Side chains at a minibinder's interface with a Psychrobacter DUF1795 protein

We start with a 76-residue minibinder that sits against a DUF1795 domain-containing protein from Psychrobacter. Its first helix lies across the target's strands, while its third helix and the loop before it reach neighbouring helices and loops.

The target: MKKTVAFACLVGLSQLAVSQTALAKEYCNSRFDYCVDVPSQLKWMPESTNGDGRHFKLANSPAEILIYGSHGPSVLDYTDQQYLAAQKRDYHANTVVTYERKKGSTYTVSGYDENGRIYYHVIKVKNGTQAQLAFNYPKSEKQKMDRIVGQMARSFKLY

The starting design: MIDIDFNKDLTLSDAIRIRIKILELGDALDRGEDVREEAEELLEALRAYIERKGEDALVGLPHHVEQLEKIVERSR

A model of the two together, with the target as the first chain:
């Protein structure tokens, strides 16, 4: 009877190990050197033939989830900071911005697009290269998306 | 067919949908599907938009054109 308590503790430890295996799977892009942790509820759509990125799908949701890199700064003949400034101007001109933060080489912005959908975008720049993590989804999807957005945005890095 | 009205000012939402479509066309081409007509239609629409509004009308338009040109070239 007293050894039943020790068994319950071992089951608890096994459950913690199972919780670890339910963590996100990392996607790294070898062309543009960015990585993100992809939550397990997302379906991985194939990486593009150019190798610039991919999108993900949430079952029974119209949410748009995109990550990609480009030589956008270099192609436009912008410095990295000029590219971020141009992005900021675009968001303020074309959307309702409700949150923004620029820190070093990262611009994070969210709000509402012309269709009233929530957007949450993270743009990172380095050495004439940009990487972008972008979410666009209806307000009705907010409860489903909040955790996904937080998890992916926190893990998104450009190397 | 992408559901975007290129006769209106494109938005950031439209740019995201265009990027997703370009990725999907590349995937379809890798699977051996015939994407030429759809890729050419999208490329022509973007070029016409840039002609009317300028390539600075929305950041990234020249990059979208470049990616589509590569898909069209591969689809020949």
């Amino acid at each position: 009877m007293k050894k039943t308590v020790a068994f319950a503790c071992l089951v608890g430890l096994s459950q913690l190990a199972v919780s670890q295996t339910a963590l996100a799977k990392e996607y790294c892009n070898s062309r543009f050197d960015y990585c993100v942790d992809v939550p397990s509820q997302l379906k991985w759509m194939p990486e593009s033939t150019n190798g610039d990125g991919r999108h993900f799908k949430l079952a029974n949701s119209p949410a748009e989830i995109l990550i990609y890199g480009s030589h956008g700064p270099s192609v436009l003949d912008y410095t990295d900071q000029q590219y971020l400034a141009a992005q900021k101007r675009d968001y303020h001109a074309n959307t309702v911005v409700t949150y923004e933060r620029k820190k070093g080489s990262t611009y994070t912005v969210s709000g509402y697009d012309e269709n009233g959908r929530i957007y949450y975008h993270v743009i990172k720049v380095k050495n004439g290269t940009q990487a972008q993590l972008a979410f666009n989804y209806p307000k009705s999807e907010k409860q489903k998306m909040d955790r996904i957005v937080g998890q992916m945005a926190r893990s998104f890095k450009l190397y | 067919m992408i559901d975007i009205d290129f006769n209106k000012d494109l938005t950031l939402s439209d740019a995201i949908r265009i990027r997703i479509k370009i990725l999907e066309l590349g995937d379809a081409l890798d699977r051996g599907e015939d994407v030429r007509e759809e890729a050419e239609e999208l490329l022509e629409a973007l070029r016409a938009y840039i002609e009317r509004k300028g390539e600075d009308a929305l950041v990234g338009l020249p990059h979208h054109v470049e990616q589509l040109e590569k898909i069209v070239e591969r689809s020949r």

The structures here are computed rather than measured, as is every verdict on whether an edit strengthens binding, weakens it or leaves it alone. Each mutant is made from, and compared with, the best design so far, which we call the baseline. All edits are in the binder.

1. K70E is expected to hurt binding. K70, in helix 3, lies near the target's R31, so replacing a like charge with an opposite one looks attractive. Yet the mutant has no reliable docked structure, and the contacts don't explain why.

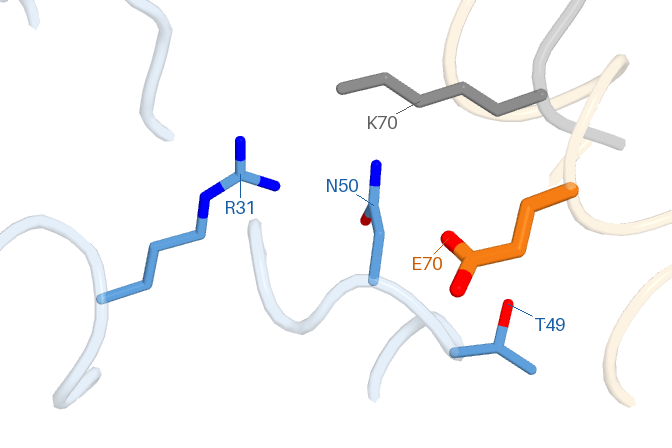
K70E, with the old side chain in gray, the new one in orange and the target's R31, T49 and N50 in blue. Here and below, any dashes link polar atoms that lie close in one sampled model; the text counts only contacts that most of the models share.

2. We also expect D30Y to hurt. D30, in helix 1, rests against T49 in a target loop. With tyrosine, the binder's placement becomes uncertain, perhaps because a bulky ring fits poorly where a short polar group sat.

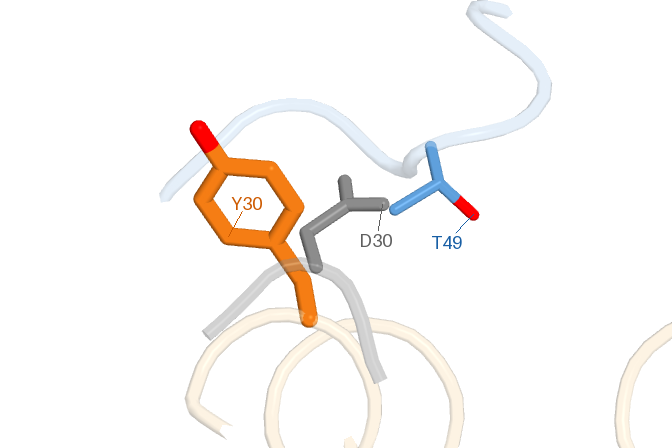
D30Y beside the target's T49.

3. H63Q, back in helix 3, is expected to hurt. The histidine lies against the target's S70, and the glutamine mutant finds no convincing way to dock. Both side chains are polar, so the flat ring may be what matters.

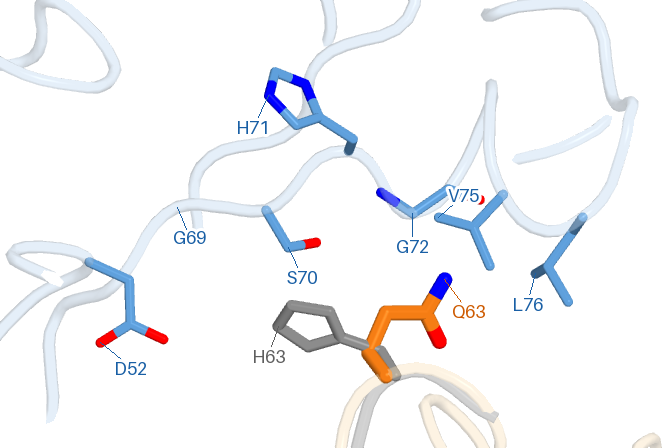
H63Q laid onto the baseline's pose, with target residues including D52, S70 and L76.

4. R19M is expected to help. In helix 1, both the arginine and the methionine touch L66 and Y68 on the target's strands. Methionine probably suits this hydrophobic patch because it covers it without burying a charge. Elsewhere, the binder's V59, P62 and H63 gain contacts with the target's L76, V75 and Y68, respectively. We carry R19M forward.

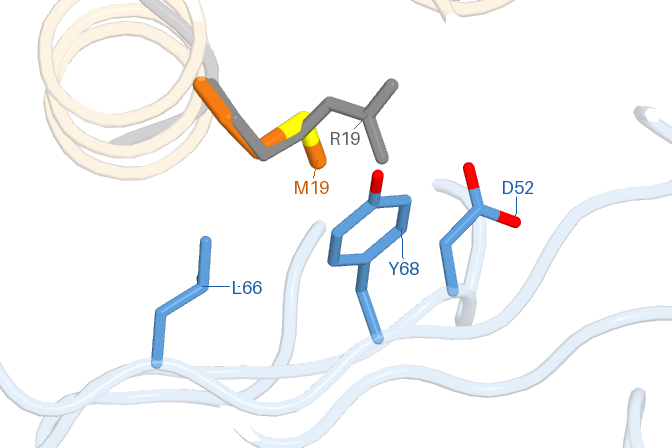
R19M with the target's D52, L66 and Y68.

5. L23R is expected to hurt badly. L23, one turn further along helix 1, nestles against the target's S48, R54 and H55. Arginine leaves no dependable complex, plausibly because it brings a longer, positive side chain close to R54.

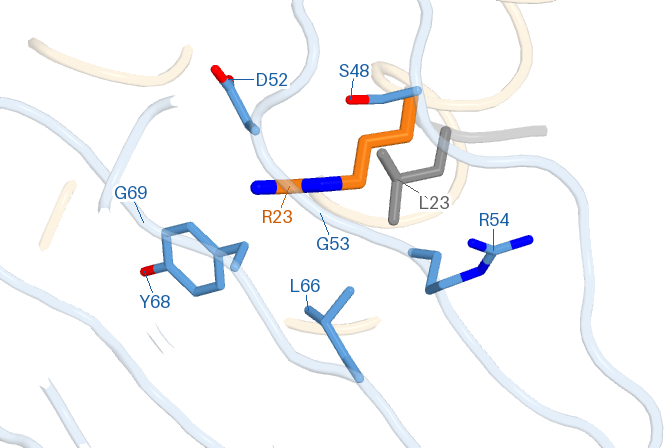
L23R among target residues including S48, D52, R54 and Y68.

6. I20D, too, is expected to hurt a great deal. The isoleucine sits against the target's H55 and E64, and the mutant cannot be placed with confidence. Aspartate likely costs twice, removing nonpolar surface and setting a negative charge beside E64.

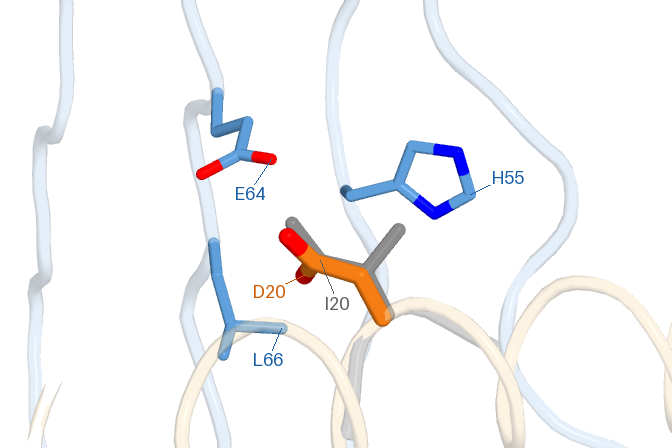
I20D laid onto the baseline's pose, with the target's H55, E64 and L66.

7. Next is R74W, which is expected to hurt. R74, in helix 3, touches the target's T49, and tryptophan touches both T49 and N50. The wider contact brings no predicted benefit, perhaps because this polar loop offers little to a large aromatic ring.

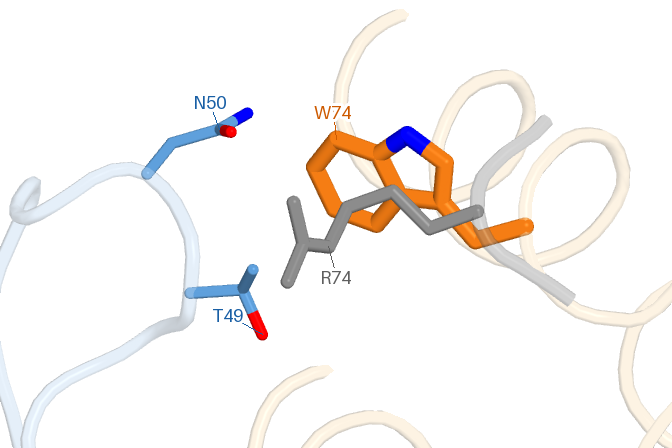
R74W next to the target's T49 and N50.

8. We expect E24M to hurt severely. E24, in helix 1, leans on the target's H55, and with methionine the docking becomes doubtful. The two side chains have similar reach, which suggests that the carboxylate matters.

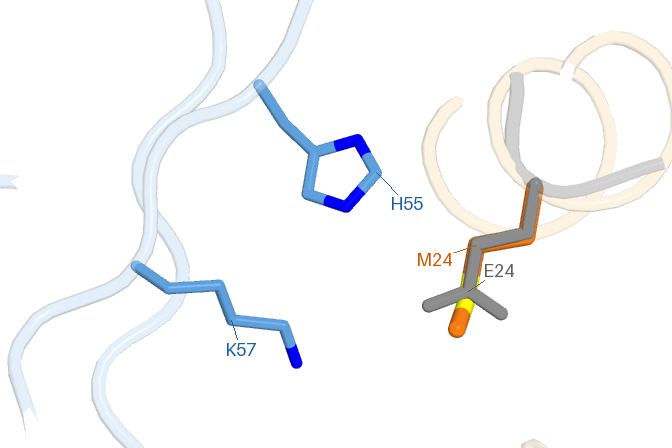
E24M laid onto the baseline's pose, with the target's H55 and K57.

9. At the same position, E24G is expected to hurt. Glycine gives up the contact with the target's H55 and makes no lasting replacement. The penalty is smaller than methionine's, so an empty space may be easier to tolerate here than an unsuitable side chain.

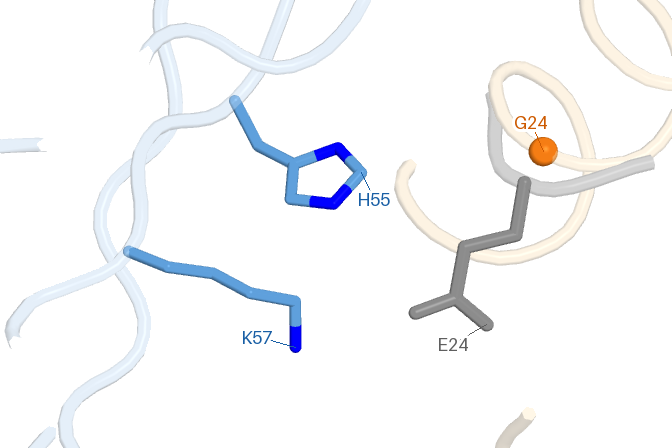
E24G with the target's H55 and K57.

10. M19G is expected to hurt greatly. It removes the side chain covering the target's L66 and Y68, and no clear binding mode remains. Together with R19M, this suggests that the patch needs nonpolar bulk, though glycine may also loosen the helix.

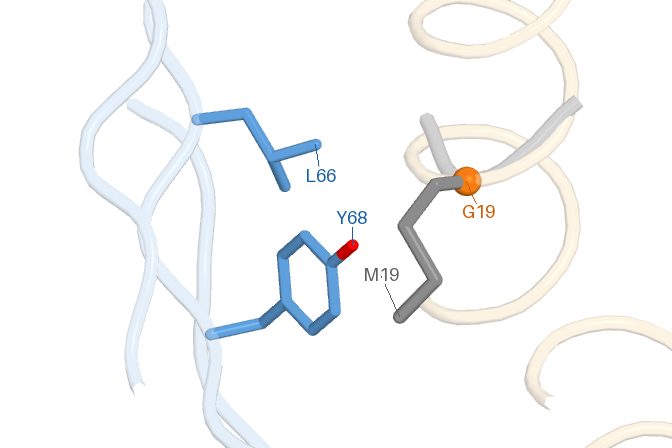
M19G opposite the target's L66 and Y68.

11. Q67N, which shortens a side chain by one carbon, is expected to hurt. In the baseline, this helix 3 glutamine hydrogen-bonds to the target's N50 and D52. Asparagine keeps only N50, presumably for lack of reach. The hydrogen bonds from the binder's S13 and D30 to the target's D113 and T49 also go, as does the contact of the binder's V59 with the target's L76.

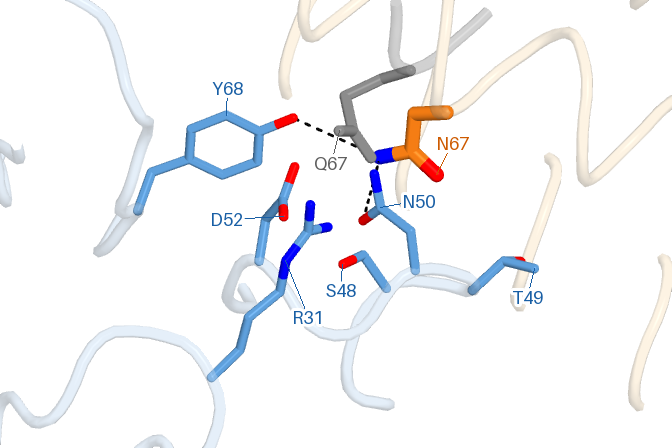
Q67N with target residues including T49, N50 and D52.

12. L58Y, in the loop before helix 3, is expected to hurt. Leucine rests on D90 in a target helix, whereas tyrosine only grazes it. The binder's V59 gains a contact with the target's A86, but that apparently fails to compensate for the ring's poorer fit.

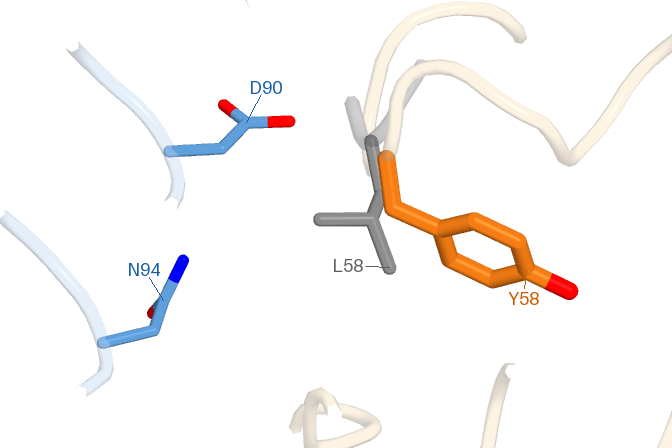
L58Y near the target's D90 and N94.

13. We expect D30P to hurt as well. The baseline's D30 hydrogen-bonds to the target's T49, while proline makes no persistent contact. The binder's S13, V59 and P62 also lose their links to the target's D113, L76 and V75. Proline may distort helix 1, and like tyrosine it removes a small polar group that seems to suit this spot.

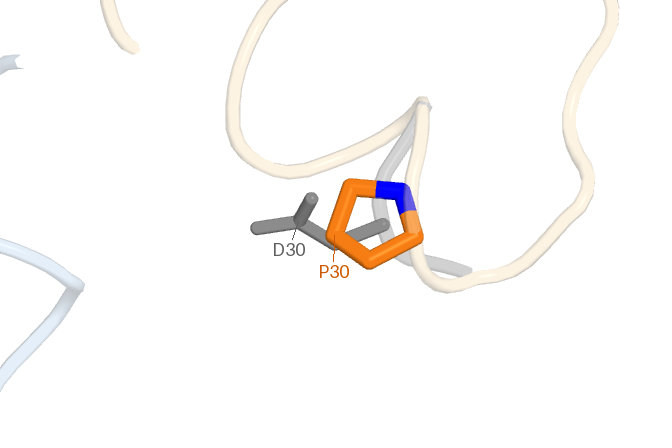
D30P, with the baseline binder laid onto the new pose and no target residue close enough to draw.

14. G60E is expected to help a great deal. This helix 3 glycine has no consistent contact with the target. Glutamate hydrogen-bonds to the target's Y68, S70, Y83 and Q130 and lies against both tyrosines. The likely gain is that a cluster of hydroxyl and amide groups now has a partner. The binder's H64 also meets the target's Y68, while its P62 leaves the target's V75. G60E joins R19M in the baseline.

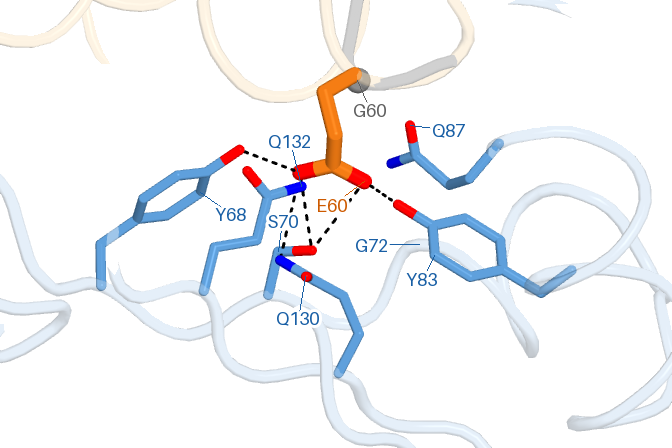
G60E among target residues including Y68, S70, Y83 and Q130.

15. E24R is expected to hurt sharply. Unlike glutamate, arginine only brushes the target's H55. The binder's L23 loses H55 too, and its E60 loses packing against the target's Y68 and the hydrogen bond to S70. With methionine and glycine also disfavored, we can infer a preference for an acid here, possibly because the target's K57 is nearby.

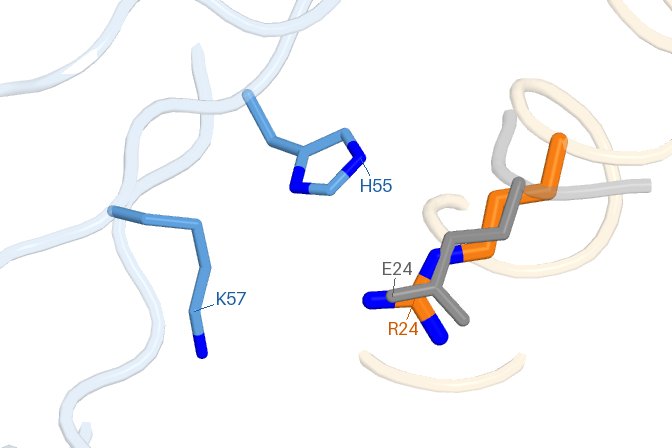
E24R with the target's H55 and K57.

16. We expect L12P to help substantially. At the start of helix 1, the baseline's leucine touches the target's Y91, and proline touches both D90 and Y91. The binder's T11 shifts its packing from the target's E114 to N94 and T95. The binder's S13 loses its hydrogen bond to the target's D113, and its K70 is no longer close to the target's R31. Proline is often comfortable in a helix's first turn, and its compact ring may seat this end better. We keep L12P.

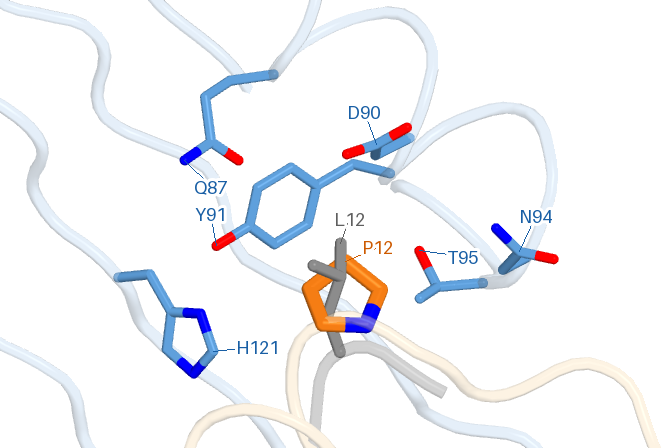
L12P with target residues including D90, Y91, N94 and T95.

17. E60N is expected to leave binding about the same. Asparagine trades glutamate's hydrogen bonds to the target's Y68, S70, Y83 and Q130 for bonds to Q87 and Q132. The binder's E55 gains a contact with the target's L76, and its D56 a hydrogen bond to the target's Y78. Position 60 therefore seems to need hydrogen bonding more than charge. The baseline keeps E60.

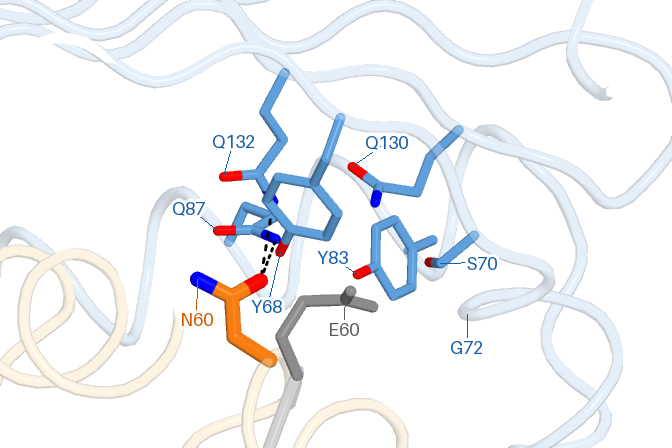
E60N among target residues including Y68, Y83, Q87 and Q132.

The best design overall carries L12P, R19M and G60E. Its modelled interface is confident, and it is predicted to bind far better than the start.

Its sequence: MIDIDFNKDLTPSDAIRIMIKILELGDALDRGEDVREEAEELLEALRAYIERKGEDALVELPHHVEQLEKIVERSR

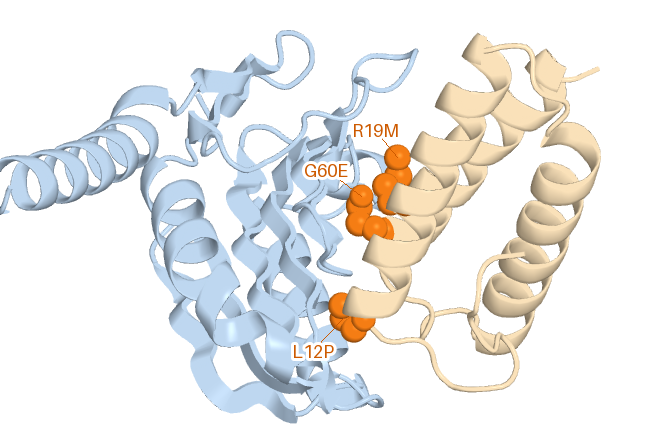
The final complex, with the target in pale blue, the binder in pale orange and the side chains that differ from the start as orange spheres.

So what does this target want? The predictions favor a nonpolar face on helix 1, with M19, I20 and L23 covering the region around the target's L66 and H55. The binder's I16 extends that face, though no mutant tests it. They favor proline at binder position 12, against the target's D90 and Y91, and a hydrogen-bonding side chain, glutamate or asparagine, at position 60, among the target's tyrosines and glutamines.

Around these anchors, the predictions favor keeping the binder's acidic E24 and D30, the leucine at 58, the histidine ring at 63 and glutamine's reach at 67. They disfavor charge at 19, 20 or 23, glycine at 19 or 24, methionine or arginine at 24, proline at 30, a charge reversal at 70, and large aromatic rings at 30, 58 and 74.